# Fitting a nanobody to (+)-neomenthol dehydrogenase

A binder at this site has to cover oily side chains on helices and strands while accommodating an acidic residue and the backbone of a neighbouring loop. Burying nonpolar surface generally helps binding, but burying a polar group without a partner has a cost. The target is (+)-neomenthol dehydrogenase from fabids, possibly just one domain of it, and the binder is a nanobody. All structures and binding effects here are computed estimates that experiments would have to confirm.

Target sequence: MHRWGSKETVVVVTGGNRGIGFEICRQLAGHGVTVVLTSRDESVGVESAKVLQEGGLMEVACHQLDILDPSSINQFADWLKENYGGLDILVSF

Starting nanobody: QVQLVETGGGLVQAGGSLRLSCAASGNTSSIKFMGWYRQAPGKQRELVAAIILRRITFYADSVQGRFTISRDNAKNAVYLQMNSLTPEDTAVYFCNAQRRRSGGKFGIEEYWGQGTQVTVSS

The two are predicted to dock like this:
């Protein structure tokens, strides 16, 4: 038995709404990894995650995150703890 | 706890090849991400290539098809084979590794090497 990339693994991607961040979200979710797509702009993040979810990648979640804003960081950390218990990988740009 | 040592950088002419190595030592259990970043003078550090969960590979568009990341099955070590190098590949290349924080603590443990210079001359 050889399974990896299960939903037990949680990857957070900063700037996941575009560019290489979005592509990383797409490919990781395609492998069955739990992916939290983050963006500074909440609405853009929601739309990006929706594109992936409508493409069949239901393991993609999204949340607002501005790494320069302590309040945003704290809210994200609390949400992540509550909904996923933490993270295993942080892809940051 | 974890130390990363990069080797293999140097000076090479355009069109040439280099192979970078990153060896992880110390308590390397549960490392789930290993990757290469680079930073050219005056530019932001950028992800070049990564291997996630020992199998899933990613490449920046600028290096796709020219660079190959690989992992030693018996070790927590990664390699970056760089072919068809151009002066735009000139940068300090850094190895990065990550794992989940232990002891019920929130977050990740992130480790960086000191970097290795790659210089591509025309």
């Amino acid at each position: 038995m050889h399974r990896w990339g299960s939903k037990e693994t949680v990857v957070v991607v900063t700037g996941g709404n575009r560019g290489i961040g979005f592509e990383i979200c797409r490919q990781l979710a395609g492998h069955g990894v739990t992916v939290v797509l983050t963006s500074r702009d909440e609405s853009v993040g929601v739309e990006s995650a929706k594109v992936l979810q409508e493409g069949g990648l239901m393991e993609v979640a999204c949340h607002q995150l501005d790494i320069l804003d302590p309040s945003s960081i704290n809210q994200f950390a609390d949400w992540l703890k509550e909904n996923y218990g933490g993270l295993d990988i942080l892809v940051s740009f | 706890q974890v130390q990363l040592v990069e080797t293999g950088g140097g000076l090479v002419q355009a069109g040439g090849s280099l192979r970078l190595s990153c060896a992880a030592s110390g308590n390397t259990s549960s490392i789930k991400f290993m990757g290469w970043y680079r930073q050219a003078p005056g530019k932001q550090r950028e992800l070049v290539a990564a291997i996630i969960l020992r199998r899933i590979t990613f490449y920046a568009d600028s290096v796709q098809g020219r660079f190959t990341i690989s992992r030693d099955n018996a070790k927590n070590a990664v390699y970056l084979q760089m072919n068809s190098l151009t002066p735009e590949d000139t940068a300090v290349y850094f190895c990065n590794a990550q794992r989940r924080r232990s002891g019920g603590k929130f977050g990740i443990e992130e480790y960086w090497g000191q970097g290795t210079q790659v210089t591509v001359s025309s």

Numbering runs sequentially along each chain, without an antibody scheme. Residues belong to the nanobody unless identified as the target's. Each mutant is built from and compared with the current lead, initially the starting nanobody.

## CDR3 and the target's acidic loop

What happens with Arg55→Ile in CDR2 and Arg100→Ile in CDR3?

Prediction: The mutant is a far poorer predicted binder, with no reliable pose. In the lead, Arg55 rests on target Trp4. Arg100 lies along target Gly86 and Leu87, forms a salt bridge with target Asp88 and hydrogen-bonds to the target's Gly85 backbone. Isoleucine can make neither polar link, which may explain the loss.

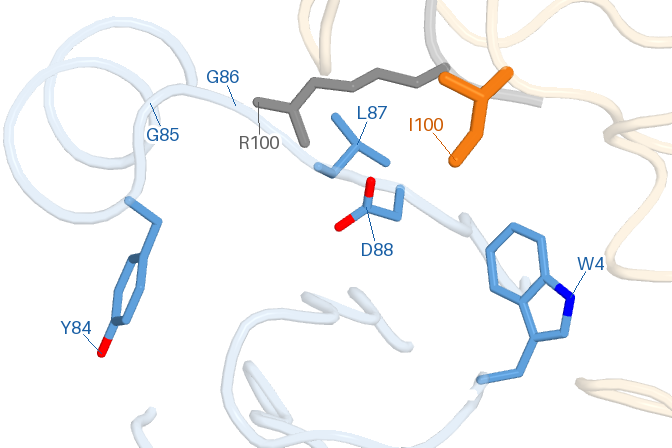
Arg100→Ile near target Gly85 to Asp88, with the old side chain gray, the new one orange and target residues blue. Here and below, any dashes link polar atoms that lie close in one sampled model; the text counts only contacts that most of the models share.

How do Arg100→Phe and Ile108→Ser, both in CDR3, fare?

Prediction: They are predicted to weaken binding greatly, and the complex cannot be modelled with confidence. Phenylalanine offers target Asp88 no charge, while serine removes much of the nonpolar surface that Ile108 sets against target Leu87.

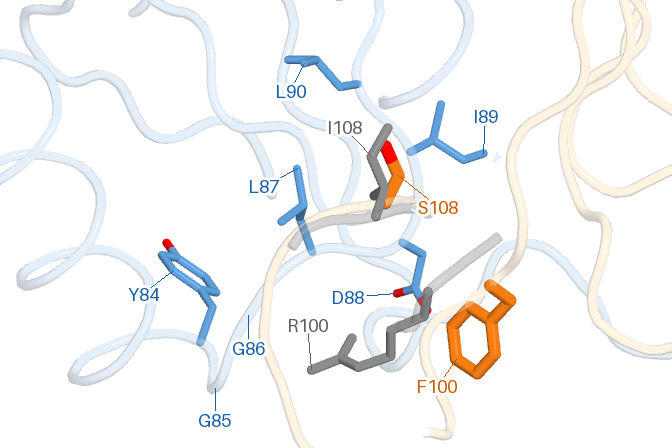
Arg100→Phe and Ile108→Ser near target Gly85 to Leu90, with the mutant laid onto the earlier pose.

What about Phe58→Trp in CDR2 with Arg100→Trp?

Prediction: This mutant is predicted to bind much worse, again without a dependable pose. Tryptophan might crowd the target helix where Phe58 meets Ile24, Gln27 and Leu28. However, the loss of Arg100 is common to the mutants so far, making it the likelier cause.

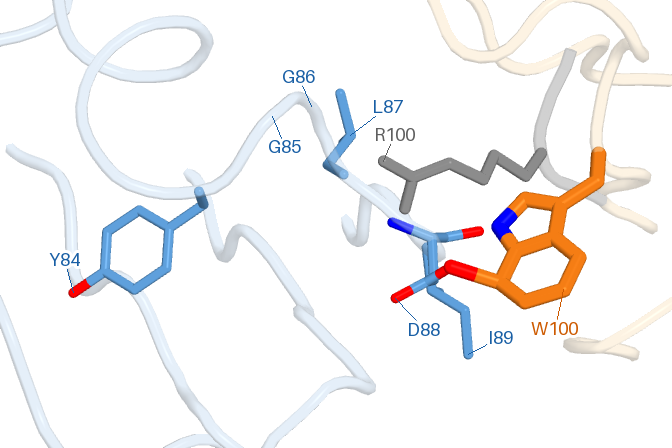
Arg100→Trp beside target Gly85, Leu87 and Asp88.

## Aromatic side chains in CDR2 and CDR3

What follows from Arg55→Tyr with Phe106→His in CDR3?

Prediction: The pair is predicted to weaken binding. Tyr55 leaves target Trp4 and hydrogen-bonds to target His31. Phe106 lies against target Ala77, Leu80, Lys81 and Leu87, whereas His106 trades these contacts for hydrogen bonds to the target's Asp88 and Tyr84 backbone. The salt bridge from Lys32 to target Asp88 also goes. The new polar bonds apparently do not repay the lost packing.

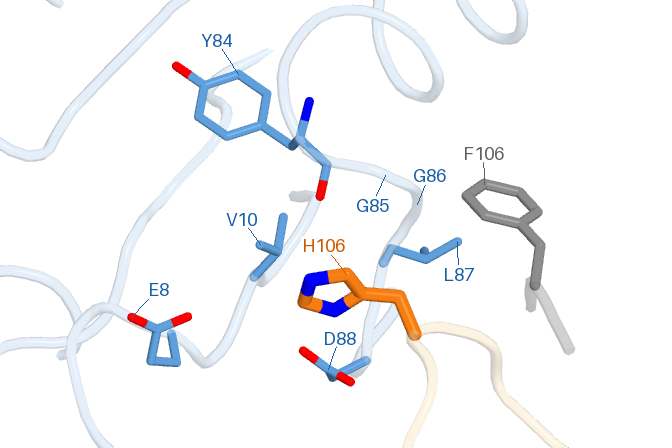
Phe106→His near target Tyr84 to Asp88, with the old binder laid onto the new pose.

And Arg55→Tyr with Phe106→Tyr?

Prediction: This too is a poorer predicted binder. Tyr55 touches target Trp4 and His31, but Tyr106 keeps only target Lys81, and Arg100 loses its backbone hydrogen bond. A hydroxyl may suit this oily patch poorly, although Tyr55 could contribute in both mutants.

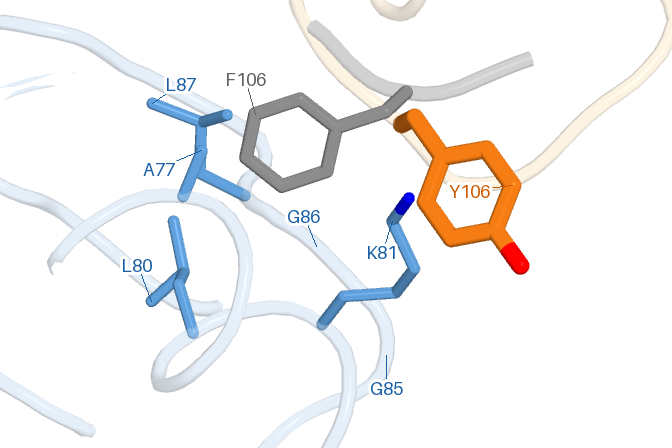
Phe106→Tyr near target Ala77, Leu80, Lys81 and Leu87.

What do Phe58→Thr and Ile108→Tyr do?

Prediction: The mutant is predicted to bind worse. Tyr108 adds target Leu90 to the existing Leu87 contact, but Thr58 retains only target Ile24, giving up Gln27 and Leu28. A small polar side chain probably covers this helix less well.

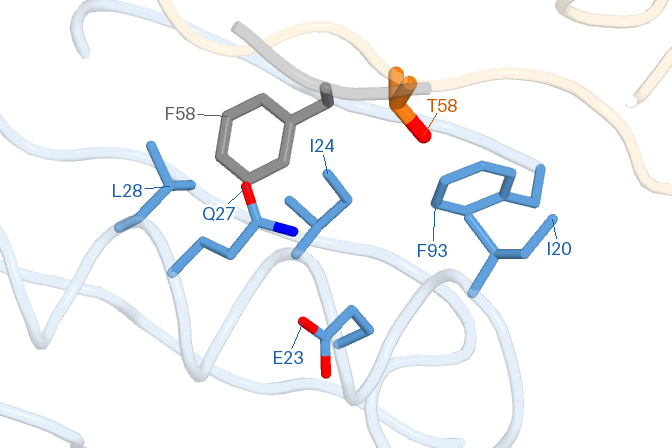
Phe58→Thr facing target Ile24, Gln27 and Leu28.

## CDR2 and its neighbours

What is the effect of Leu53→Asp and Thr57→Pro, both in CDR2?

Prediction: The mutant is a better predicted binder and becomes the current lead, carrying both substitutions forward. Leu53 contacts target Trp4 and Thr9, whereas Asp53 gives up Trp4 and hydrogen-bonds to Thr9, plausibly a better match for that polar residue. Pro57, like the threonine, only grazes target Gln27, though it may stiffen the loop. Ile52 also gains target Ile24. Neither substitution can be credited alone.

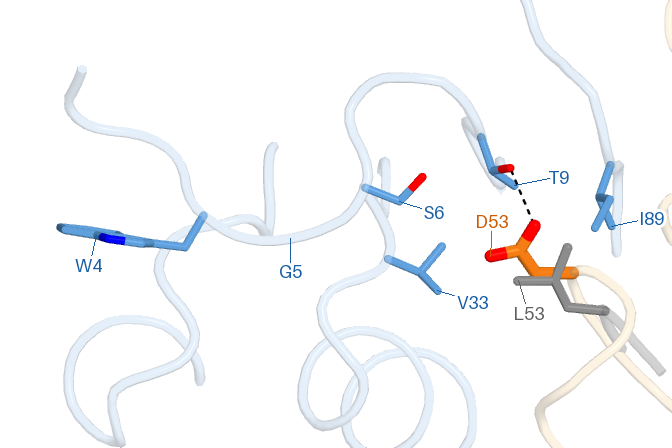
Leu53→Asp near target Trp4 and Thr9.

How does the new lead respond to Ile56→Ser and Phe58→Gly in CDR2?

Prediction: It is predicted to bind far worse, and no trustworthy pose emerges. In the lead, Ile56 covers target Leu28 and His31, and Phe58 now covers target Ile20, Ile24 and Gln27. Serine and glycine presumably leave too little to pack against this helix.

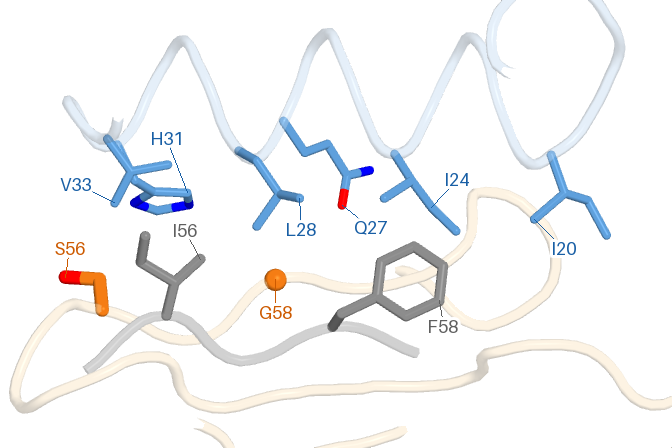
Ile56→Ser and Phe58→Gly along target Ile24, Gln27, Leu28 and His31.

What comes of Arg55→Ser with Ile108→Phe?

Prediction: These are predicted to weaken binding sharply. In this lead Arg55 hydrogen-bonds to the target's His31 backbone, while Ser55 finds no lasting partner. Phe108 keeps target Leu87 and exchanges target Asp88 for Leu90. The lost hydrogen bond may matter, but the contacts do not fully explain so large a drop.

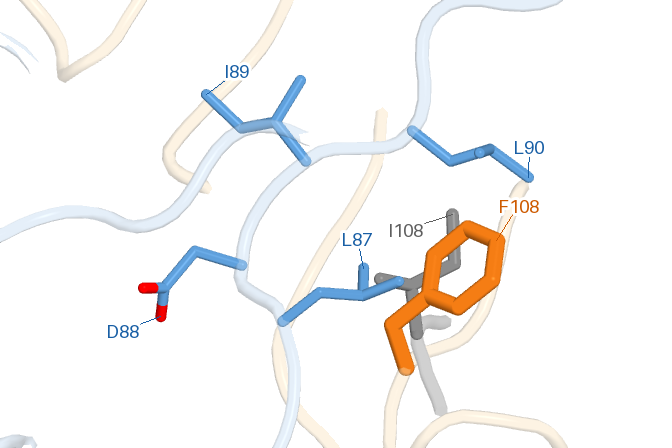
Ile108→Phe beside target Leu87 to Leu90.

What about Gln98→Arg and Ile108→Leu in CDR3?

Prediction: The result is a much poorer predicted binder whose placement is uncertain. Gln98 hydrogen-bonds to the target's Leu90 backbone, and a longer, charged arginine may not fit that nonpolar strand. Leucine also changes the shape that position 108 presents to target Leu87 and Asp88.

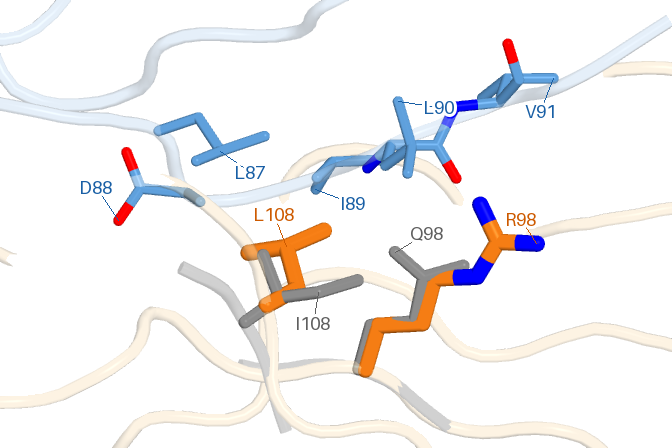
Gln98→Arg and Ile108→Leu near target Leu87 to Val91, with the mutant laid onto the earlier pose.

How does Ile56→Val fare alongside Arg99→Tyr in CDR3?

Prediction: The mutant is predicted to bind worse. Val56 keeps target Leu28 and His31, and position 99 only brushes target Asp88 before and after. Ile52 loses target Ile24, but these small differences offer no clear explanation.

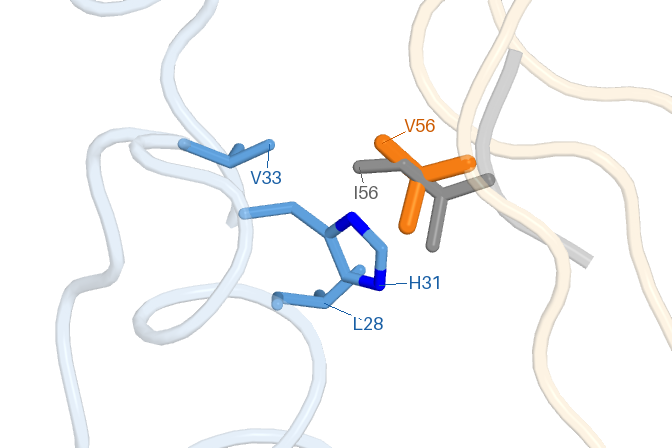
Ile56→Val beside target Leu28, His31 and Val33.

What happens with Asp53→Asn and Arg100→Phe?

Prediction: This is a far poorer predicted binder, lacking a credible pose. Asparagine could in principle still hydrogen-bond to target Thr9, so suspicion falls on losing Arg100's links to the target's Asp88 and Gly85 backbone.

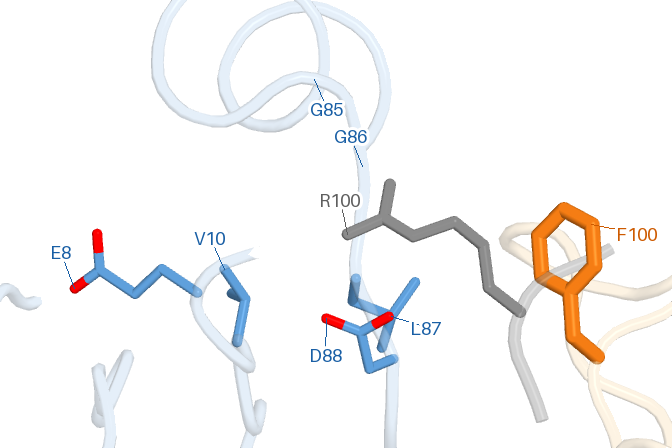
Arg100→Phe near target Gly85 to Asp88.

And Asp53→Ile with Arg55→Thr?

Prediction: Together they are predicted to weaken binding. Ile53 rests on target Thr9 and Val33 but cannot hydrogen-bond through its side chain, and Thr55 loses the arginine's hold on the target's His31 backbone. The added nonpolar contact seems insufficient compensation.

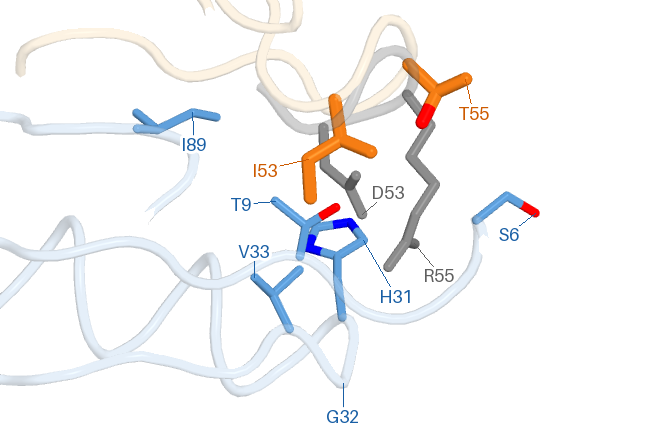
Asp53→Ile and Arg55→Thr near target Thr9, His31 and Val33.

What do Ile52→Met and Arg55→Val do in CDR2?

Prediction: They yield a poorer predicted binder. Met52 keeps target Leu28 but loses Ile24, and Val55 has no stable contact in place of the bond to target His31. Ile56 also slips off target Leu28, suggesting a looser fit along the helix.

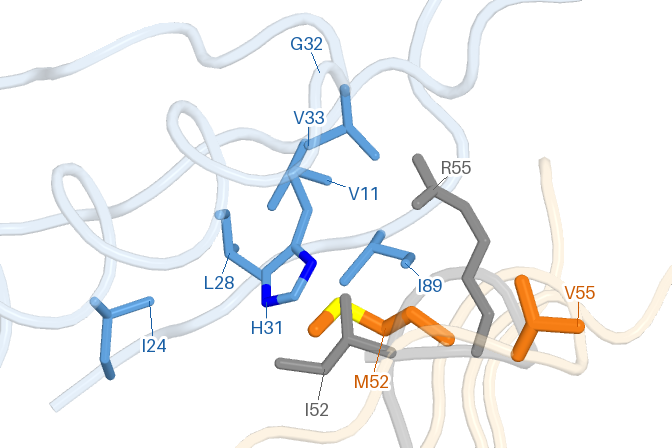
Ile52→Met and Arg55→Val near target Ile24, Leu28 and His31.

## The target's helix and strand

What is the effect of Phe58→Ile with Ile108→Val?

Prediction: The mutant is predicted to bind better and becomes the current lead with both substitutions. Ile58 keeps target Ile24 and Gln27 and exchanges Ile20 for Leu28. Val108 keeps target Leu87 and Asp88 and adds Ile89 and Leu90. Ile52 shifts from target Ile24 to Ile89, and the Tyr59 backbone gains a hydrogen bond to target Gln27. Smaller nonpolar side chains may let the surfaces settle closer, outweighing the loss of Lys32's salt bridge and Ile56's contact with target Leu28.

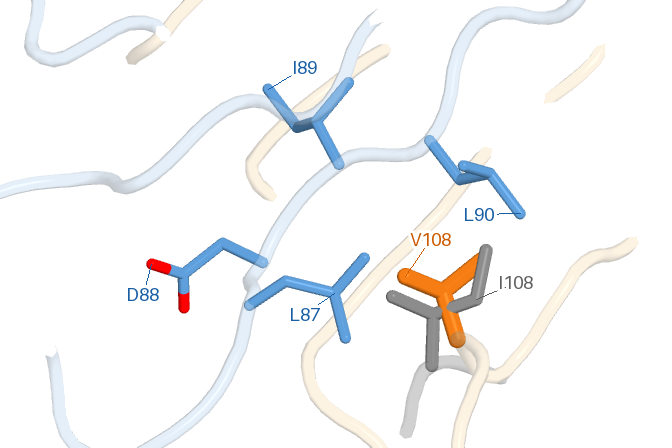
Ile108→Val against target Leu87 to Leu90.

What follows from Phe33→Asn in CDR1 with Arg99→Lys?

Prediction: The pair is predicted to weaken binding severely. Phe33 sits on target Ile89, whereas Asn33 only skims target Leu90 and Val91. Lys99 loses the arginine's faint contact with target Asp88. Lys32 and Arg100 also lose hydrogen bonds to target Thr9 and Gly85, respectively, so the aromatic ring may help seat its neighbours.

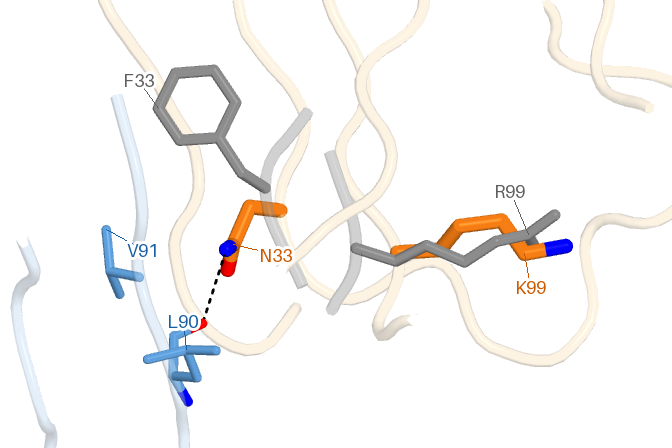
Phe33→Asn and Arg99→Lys near target Leu90 and Val91, with the old binder laid onto the new pose.

How do Ile52→Val and Ile56→Leu fare?

Prediction: The mutant is a better predicted binder, and both substitutions enter the current lead. Val52 keeps target Leu28 and Ile89, and Leu56 keeps target His31. The Pro57 backbone gains a hydrogen bond to that histidine, perhaps because the altered side chains let CDR2 sit more snugly.

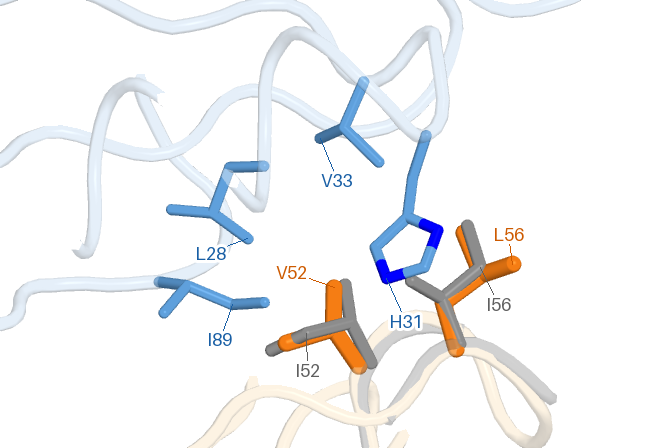
Ile52→Val and Ile56→Leu near target Leu28, His31 and Ile89.

## The whole interface

The best design combines Ile52→Val, Leu53→Asp, Ile56→Leu, Thr57→Pro, Phe58→Ile and Ile108→Val. It is predicted to bind far better than the starting nanobody, with a confidently modelled interface.

Final nanobody: QVQLVETGGGLVQAGGSLRLSCAASGNTSSIKFMGWYRQAPGKQRELVAAIVDRRLPIYADSVQGRFTISRDNAKNAVYLQMNSLTPEDTAVYFCNAQRRRSGGKFGVEEYWGQGTQVTVSS

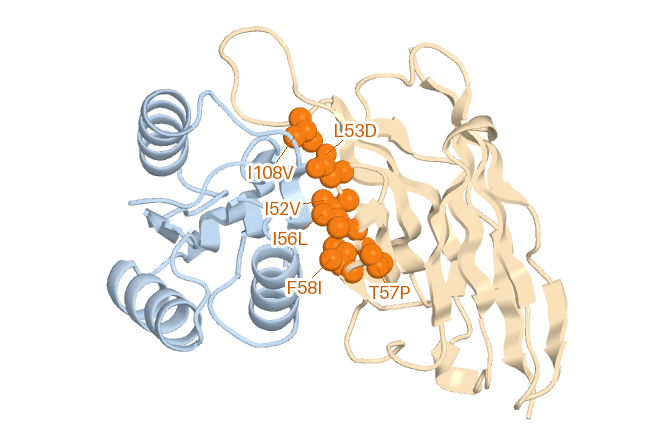
The final complex, with the target pale blue, the nanobody pale orange and side chains that differ from the start as orange spheres.

What does this target want from a binder?

Substitutions come in pairs here, so individual preferences are inferences. The predictions favor arginine at 100 for target Asp88 and the Gly85 backbone, glutamine at 98 for the target's Leu90 backbone, and aspartate at 53 for target Thr9. They also favor keeping Arg55, although it has no steady contact in the final model.

For packing, they favor Phe33 on target Ile89 and Phe106 on the patch now formed by target Ile73, Phe76, Ala77, Leu87 and Leu90. Branched aliphatic side chains suit the rest: Val52, Leu56 and Ile58 along the target helix from Ile24 to His31, and Val108 on target Leu87, Ile89 and Leu90. The backbone at Pro57 and Tyr59 adds hydrogen bonds to that helix.

The predictions argue against nonpolar replacements for Arg100, polar groups at 33 and 106, very small or polar residues at 56 and 58, and aromatic bulk at 108.